# Refining a Helical Minibinder Against a SprT-like Domain

The most distinctive feature of this site is a phenylalanine at the start of one of the target's helices, a large greasy ring that a binder can surround from several sides. The target is a SprT-like domain-containing protein, shown here as what may be one domain of it. Such domains carry the HExxH motif typical of zinc metalloproteases.

Target sequence: MPQPHKIQFSVIDSNEVMGYFHTEPMRIEIDKMCNSFLKIFETMMHECIHVYLYKANHSDFDQHNAKFDRLAKRICDIYNFNLEEF

Starting binder sequence: SFLESFRAFVRELAKLNNMPPDPDEEKKMKSYVKKSKEFVDRIANGDDFDFDDDDDDDDDDDDDADFFRELFHLAYQIALAILEVMAELLAELQ

Backbone model:
Amino acid sequence: MPQPHKIQFSVIDSNEVMGYFHTEPMRIEIDKMCNSFLKIFETMMHECIHVYLYKANHSDFDQHNAKFDRLAKRICDIYNFNLEEF
Amino acid sequence: SFLESFRAFVRELAKLNNMPPDPDEEKKMKSYVKKSKEFVDRIANGDDFDFDDDDDDDDDDDDDADFFRELFHLAYQIALAILEVMAELLAELQ
Repeated sequence: MPQPHKIQFSVIDSNEVMGYFHTEPMRIEIDKMCNSFLKIFETMMHECIHVYLYKANHSDFDQHNAKFDRLAKRICDIYNFNLEEF
Repeated sequence: SFLESFRAFVRELAKLNNMPPDPDEEKKMKSYVKKSKEFVDRIANGDDFDFDDDDDDDDDDDDDADFFRELFHLAYQIALAILEVMAELLAELQ
């Protein structure tokens, strides 16, 4: 088992996505357009699904596959997020 | 630590976007803390999550429970961290 990796955080200016999970090194990037504290929390929840899928599934962890959609729906139901915007 | 890095990141983003905390956001973030803690406590008490979804493919249901166990603990901590940064920013407005 490799050493545990710390996930790093940084701000990006992509103008395309609110957040993004990278694998080498493992890091979460949050876009500058994420401009509310509520959206920061929501975006973190979104990226945690990708981290989980990466650790459990190598090939499509960065896509919104069926498992992503199921987990996202459950998270949105729990926190009352709008699934279509998640 | 992870949480210290996350708090520093939230401060940086808030300054870049001029994000003053407002009471409605604070109230909603508190509700996220409360919801996350509620599930952390339910798991700690051995309460079953109802993840018996009828979309059964073999083996995936156990993975969902493991995901949410870790997720709620993390969600609780990051929601608290966001609230802490909001409180710091409010104090700086004095």

That phenylalanine is the target's F37. In the starting model it is met by binder residues from all three helices, including V10, A14, E25, I82, M86 and L89. Around it lie a greasy helical surface (L38, I40, F41, M44, M45, C48), a strand edge (F9, S10, V11, I30) and a more polar rim (Y52, K67, R70, R74, Y79). Binder helix 1 covers the strand edge, helix 2 runs past L38 and F41 toward Y79, and helix 3 crosses the helical surface. A long acidic loop joins helices 2 and 3.

Whether each mutation strengthened, weakened or left binding unchanged was computed, as were all the structures; nothing here was measured. Each variant was built on the running best, the highest-ranked design up to that point.

## 1. M29L/L71M

M29, in binder helix 2, rested on the target's L38 and F41. L71, in helix 3, touched M45, C48 and I75. The variant exchanged one greasy side chain for another at both positions.

The predicted effect was positive, and both mutations entered the running best. L29 kept the same two neighbors, while M71 held M45 and C48 and exchanged I75 for I49. Methionine's longer, flexible chain may suit this patch, but the two changes were not separated.

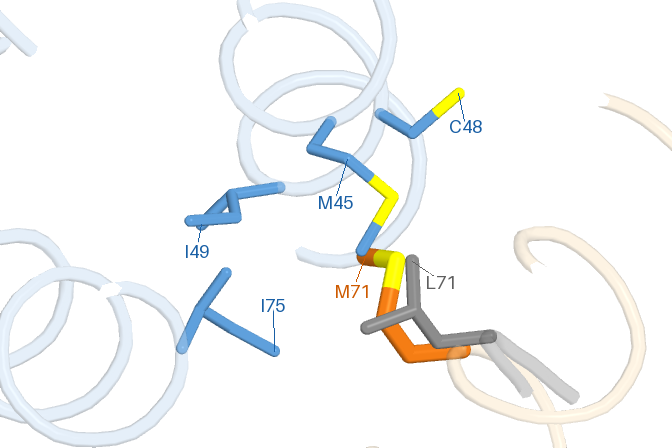
Close-up of L71M, with the old side chain gray, the new one orange and the target's M45, C48, I49 and I75 blue. Throughout, dashed lines are the polar contacts of just the one model drawn; only those that persist from model to model count as bonds in the text.

## 2. E25A/D55N

E25, in binder helix 2, hydrogen-bonded through its side chain to the backbone of the target's F37 and L38 and lay against both residues. D55, in the acidic loop, formed a salt bridge with R74. The variant removed both negative charges.

It ranked level with the running best, which stayed as it was. A25 touched only L38, and N55 had no steady partner. These polar contacts probably contributed little net binding, perhaps because water can replace them.

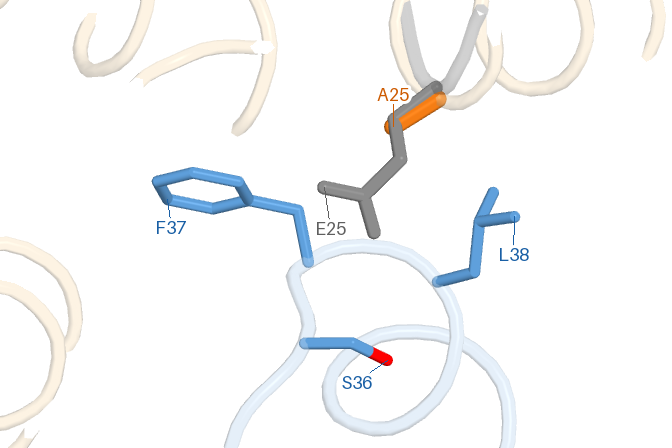
Close-up of E25A beside the target's S36, F37 and L38.

## 3. F2V/L29R

F2, near the start of binder helix 1, touched the target's I7 and F9. L29 sat against L38 and F41. The variant put a smaller greasy residue at the first position and a long, positively charged one at the second.

It was expected to be a far weaker binder, so neither mutation was kept. V2 retained only F9 and R29 only L38, while E25 lost its contacts with F37 and its hydrogen bonds to the target's backbone. Charge placed in a greasy pocket is a plausible cause, though the smaller V2 may have contributed.

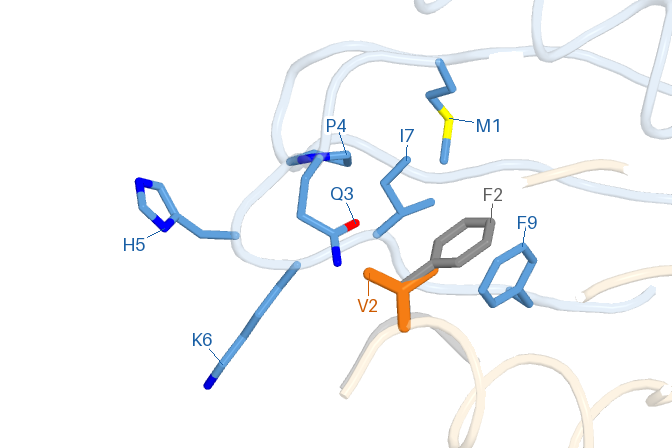
Close-up of F2V beside the target's M1, Q3, P4, H5, K6, I7 and F9.

## 4. L16M/I82L

L16, in binder helix 1, lay against the target's V11. I82, in helix 3, touched F37 and F41. Both mutations kept the side chains greasy and similar in size.

No change in binding was predicted, and the running best stood. M16 still met V11, and L82 added I40 to its two earlier neighbors. Elsewhere, V10 lost I40, E12 lost V11 and A14 lost F37. Such similar side chains probably fill these places about equally well.

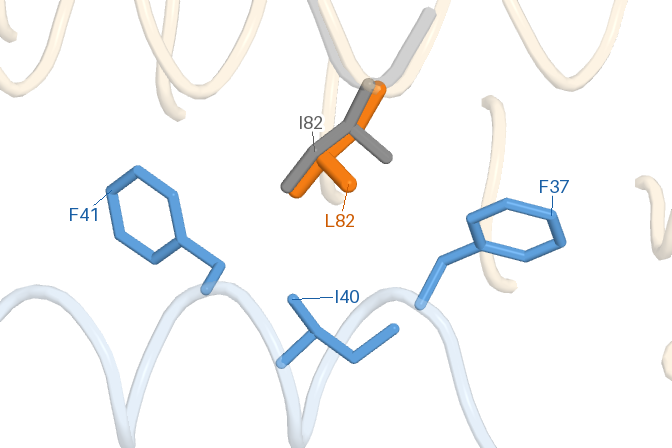
Close-up of I82L beside the target's F37, I40 and F41.

## 5. D59L/L89V

D59, in the binder's acidic loop, had no steady target contact. L89, near the end of helix 3, rested on the target's F37. The variant made the loop residue greasy and shortened the helix residue.

The two designs ranked about equally, so the running best was retained. L59 still touched nothing, V89 no longer reached F37, and E25 also lost its packing there. With several other binder residues around F37, one contact at its edge may be dispensable.

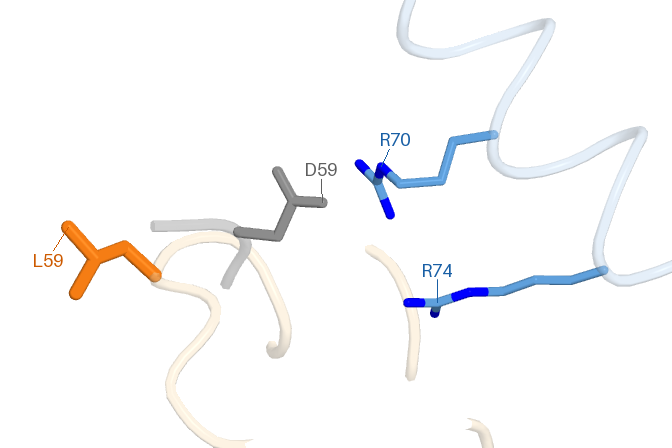
Close-up of D59L beside the target's R70 and R74.

## 6. S1A/F9S

S1, at the binder's first position, touched nothing on the target. The binder's F9, in helix 1, lay across the target's own F9, S10, V11 and I30. The variant replaced that large ring with a small polar side chain.

The predicted effect was neutral, and the running best did not change. S9 hydrogen-bonded to the backbone of the target's F9 and S10, S5 did the same at F9, and the binder's F6 and L13 reached I30. These new contacts may have offset the lost aromatic surface.

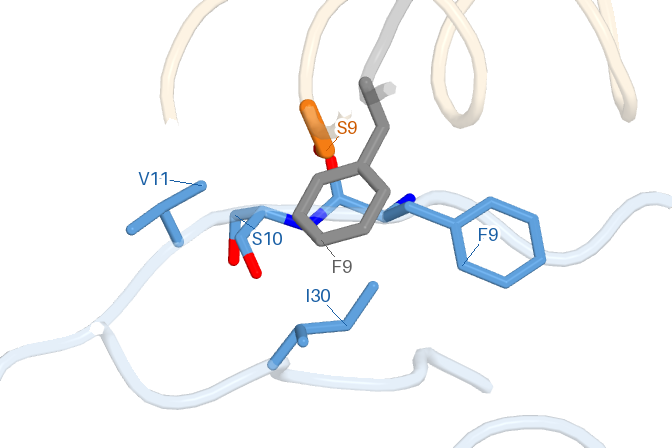
Close-up of the binder's F9S beside the target's F9, S10, V11 and I30.

## 7. S5N/D64G

S5, in binder helix 1, touched the target's F9. D64, at the start of helix 3, formed a salt bridge with R70. The variant lengthened the first side chain and removed the second.

It ranked neither higher nor lower, leaving the running best in place. N5 kept F9 and gained a hydrogen bond to the backbone of I7. G64 made no contact, while the backbone of D50 hydrogen-bonded to R74. The gains may have balanced the lost salt bridge, but the pairing cannot show this.

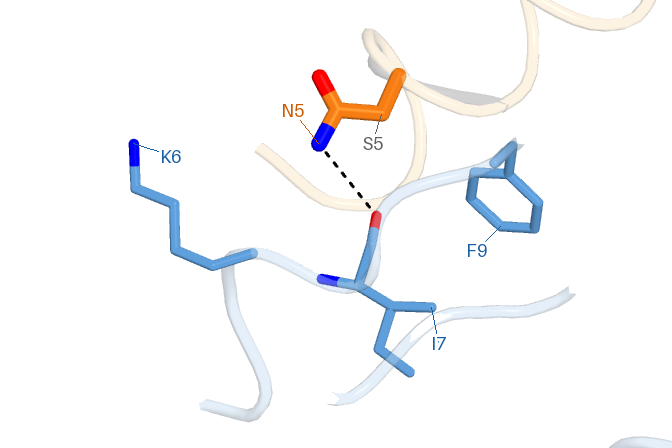
Close-up of S5N beside the target's K6, I7 and F9.

## 8. F9Y/F67V

The binder's F9 again faced the target's F9, S10, V11 and I30. F67, in helix 3, touched I49, Y52, L71 and I75. The variant added a hydroxyl to the first ring and replaced the second with a short, branched side chain.

This was expected to be a weaker binder, and both mutations were dropped. Y9 kept all its neighbors except S10, but V67 lost every steady contact. Valine is probably too short to reach the target here, although a penalty from Y9 cannot be excluded.

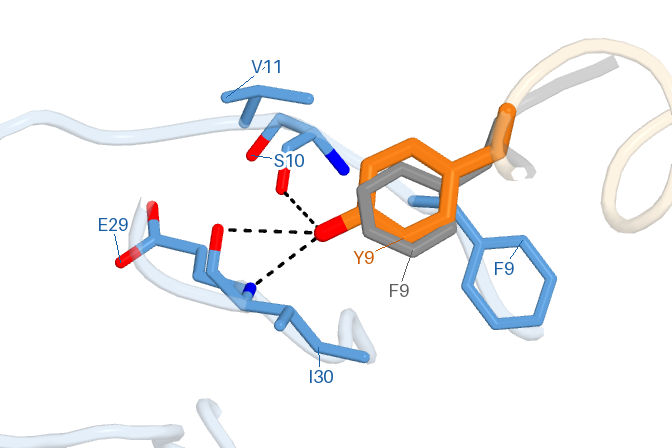
Close-up of the binder's F9Y beside the target's F9, S10, V11, E29 and I30.

## 9. K35L/L89M

K35, in binder helix 2, lay against the target's I78 and hydrogen-bonded to its backbone. L89 rested on F37. The variant exchanged the lysine's charge for a greasy side chain and the leucine for a more flexible one.

Predicted binding held steady, and so did the running best. L35 gave up the hydrogen bond but touched both I78 and Y79, while M89 stayed on F37. Added greasy contact may have compensated for the lost polar one.

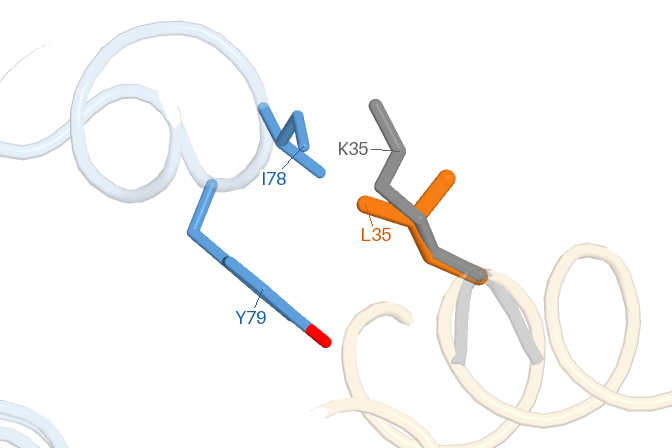
Close-up of K35L beside the target's I78 and Y79.

## 10. D55K/M86Q

D55 formed its loop salt bridge with the target's R74. M86, late in helix 3, lay against F37. The variant reversed the charge at the first position and made the second polar.

Again the ranking was essentially unchanged, and the running best carried on. K55 had no steady contact, as expected opposite a like-charged arginine, while Q86 still covered F37. E12 lost V11 and L29 lost F41. The loop salt bridge appears to matter little to the prediction.

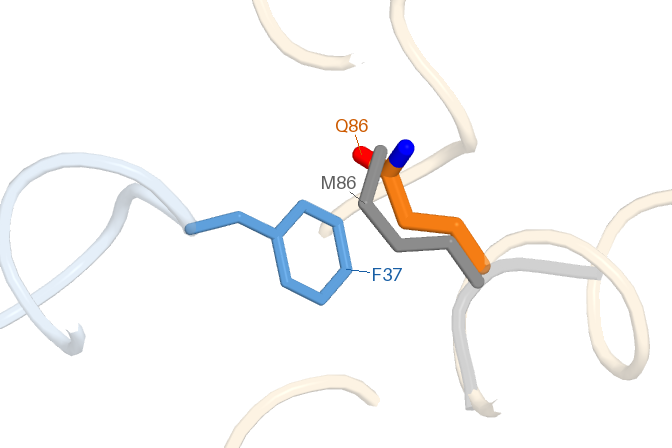
Close-up of M86Q beside the target's F37.

## 11. D57G

D57 sat in the binder's acidic loop without a steady target contact. This single mutation removed its side chain and its charge.

The variant matched the running best, which was kept. G57 also touched nothing. A side chain that does not meet the target probably has little direct binding to lose.

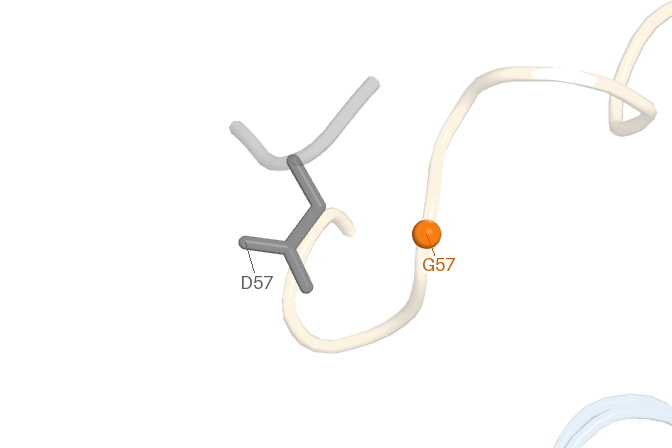
Close-up of D57G, with the old binder laid onto the new pose.

## 12. F67L

F67, in binder helix 3, touched the target's I49, Y52, L71 and I75. This single mutation replaced its aromatic ring with a smaller, still greasy side chain.

The variant ranked higher and became the running best. L67 met the target's Y52, K67 and L71. Nearby, D64 formed a salt bridge with K67, F68 reached L71, and the binder's M71 reached Y52. The backbone hydrogen bond from D63 to Y52 was lost, as was F68's contact with I75. Leucine may be compact enough to let its neighbors settle, yet long enough to keep the contact that valine lost.

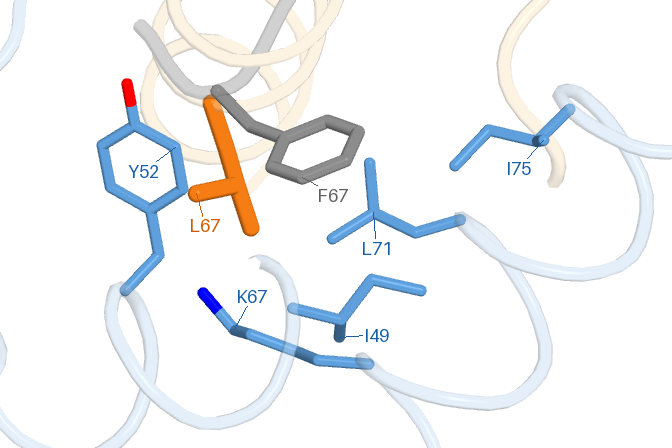
Close-up of F67L beside the target's I49, Y52, K67, L71 and I75.

## 13. M71R/A75L

The binder's M71 now touched the target's C48, I49, Y52 and L71. A75, one turn along helix 3, sat against F41 and M45. The variant placed a positive charge at the first position and a bulkier greasy side chain at the second.

The predicted effect was negative, and the running best was left alone. The binder shifted on the target. R71 kept Y52 and hydrogen-bonded to H58, while L75 moved to C48 and I49. A14 lost F37, L29 lost F41, and D64 lost its salt bridge. A charge in the greasy patch, added bulk, or both could explain the shift.

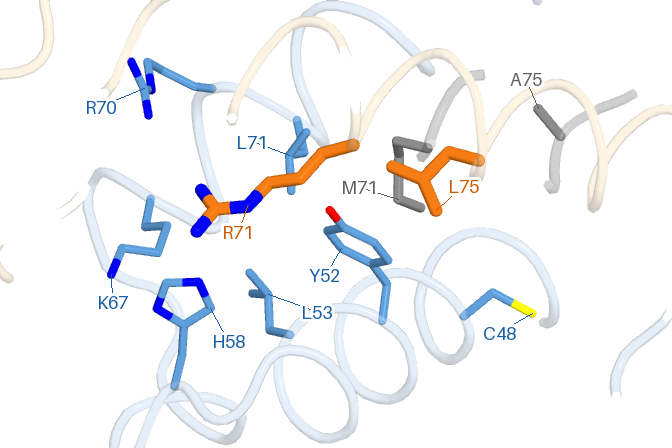
Close-up of M71R/A75L beside the target's C48, Y52, L53, H58, K67, R70 and L71, with the old binder laid onto the new pose.

## 14. F9L/F68L

The binder's F9 lay across the target's F9, S10, V11 and I30. F68, in helix 3, touched L71 and R74. Both mutations replaced an aromatic ring with leucine.

This was expected to be a stronger binder, and both leucines joined the running best. L9 kept all four neighbors, while L68 turned to Y52. L13 gained I30 and K32, and F49 gained I78, although F2, S5 and L16 each lost a contact. Smaller greasy side chains may fit more closely here, but the share due to each is unknown.

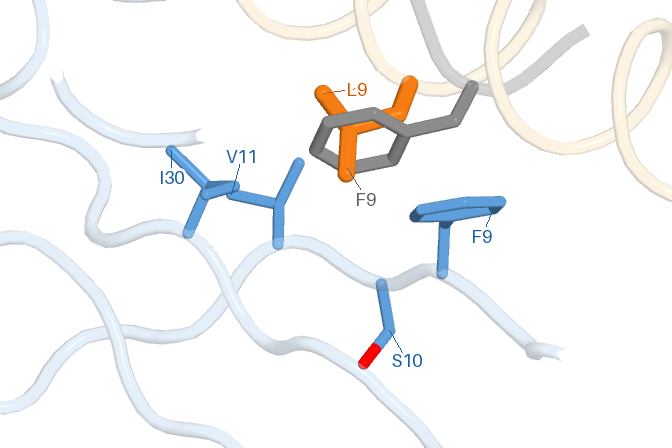
Close-up of the binder's F9L beside the target's F9, S10, V11 and I30.

## 15. L13I/K28M

L13, in binder helix 1, touched the target's V11, I30, K32 and I40. K28, in helix 2, lay against L38. The variant changed the branching of the first side chain and removed the charge of the second.

Neither a gain nor a loss was predicted, so the running best remained. I13 lost only K32, and M28 stayed on L38. The largely preserved greasy contact fits the neutral result.

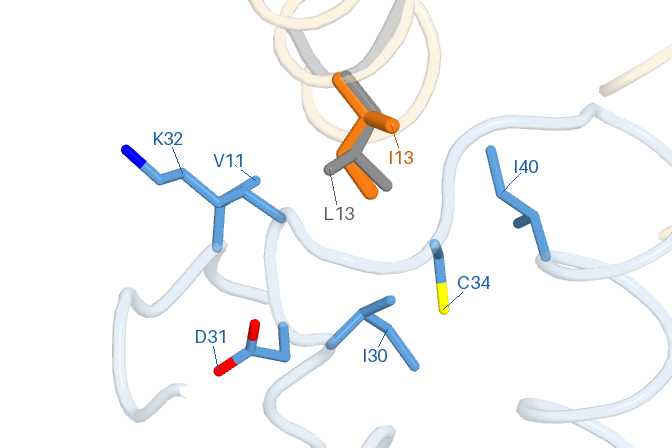
Close-up of L13I beside the target's V11, I30, D31, K32, C34 and I40.

## 16. D50M/D52E

D50 and D52, both in the loop after binder helix 2, had no steady target contact. The variant made the first greasy and lengthened the second while keeping its charge.

It ranked alongside the running best, which was not replaced. M50 only grazed the target's R74, and E52 touched nothing. So little new contact would be expected to change little.

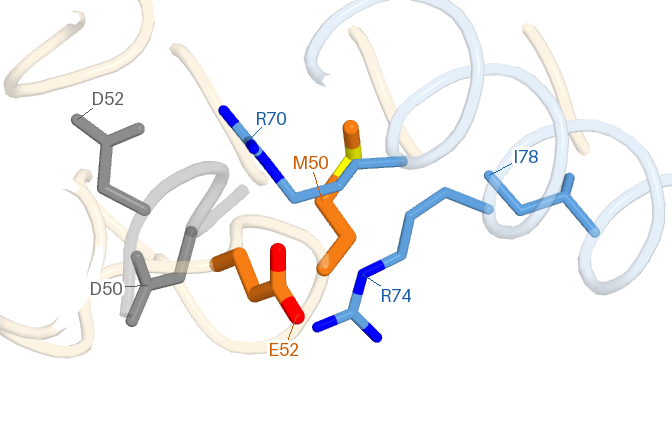
Close-up of D50M/D52E beside the target's R70, R74 and I78, with the old binder laid onto the new pose.

## 17. D56G

D56, also in the acidic loop, had no steady target contact. This single mutation removed its charged side chain.

Predicted binding was unchanged, and the running best was kept. G56 made no contact either, consistent with a position that does not meet the target directly.

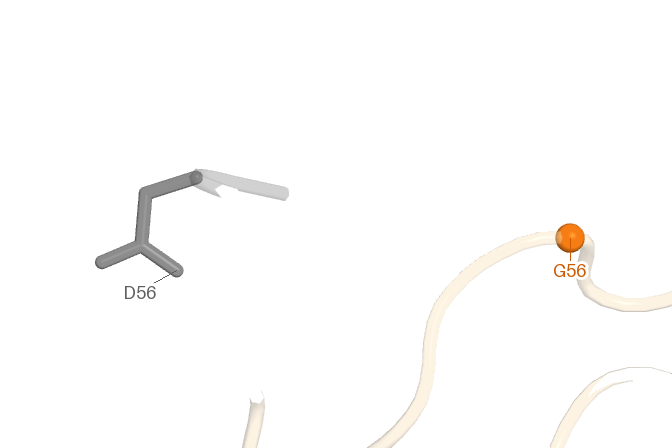
Close-up of D56G, with the old binder laid onto the new pose.

## 18. K35L/L68T

K35 touched the target's I78 and hydrogen-bonded to its backbone. L68, in binder helix 3, lay against Y52. The variant made the first position greasy and the second short and polar.

It ranked lower, and the running best stood. L35 kept I78, while T68 exchanged Y52 for a hydrogen bond to R74. F49 lost R74 and I78, and F51 lost L71. K35L had been neutral in an earlier background, so the loss of greasy contact at position 68 is the likelier cause, though not an isolated one.

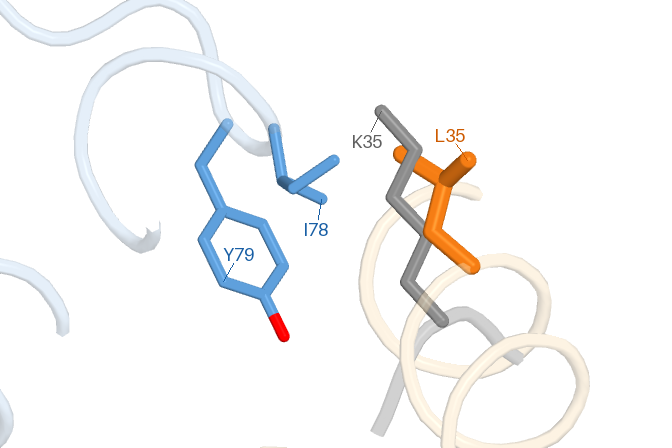
Close-up of K35L beside the target's I78 and Y79.

## The final design

The overall best was the design reached with F9L/F68L. It differs from the start by M29L, L71M, F67L, F9L and F68L, and was predicted to be a far stronger binder than the starting design.

Final binder sequence: SFLESFRALVRELAKLNNMPPDPDEEKKLKSYVKKSKEFVDRIANGDDFDFDDDDDDDDDDDDDADLLREMFHLAYQIALAILEVMAELLAELQ

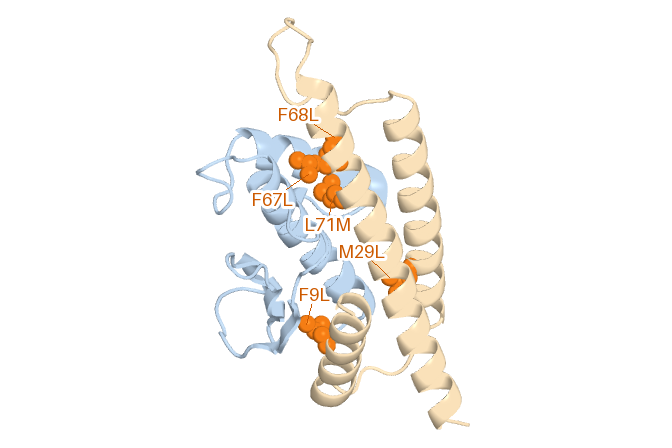
The whole final complex, with the target pale blue, the binder pale orange and the side chains that differ from the start shown as orange spheres.

## What this target wants from a binder

The predictions favor a greasy core with well-sized side chains. The clearest lesson is at position 67, facing Y52: leucine alone improved on phenylalanine, while valine lost contact in a weaker pair. Position 68 seems to favor leucine too, and threonine there accompanied a loss, but both results came from pairs.

Against the target's L38, F41, M45 and C48, the predictions favor uncharged, greasy side chains at binder positions 29 and 71. Leucine and methionine served there in the final design. Arginine at either position appeared in a weaker variant, always with a second mutation. Extra bulk at position 75 is also suspect.

Along the strand edge, position 9 accepted serine without a predicted loss and held leucine in an improved pair, so an aromatic ring is not required. F37 favors broad coverage, but no single contact at positions 25, 86 or 89 proved essential in the variants tried.

The acidic loop offers little direct leverage: changes at positions 50, 52, 55, 56, 57 and 59 were all neutral, alone or in pairs. The predictions therefore favor spending effort on the greasy face of helix 3, matching side-chain size to the surface and keeping charge out of its center.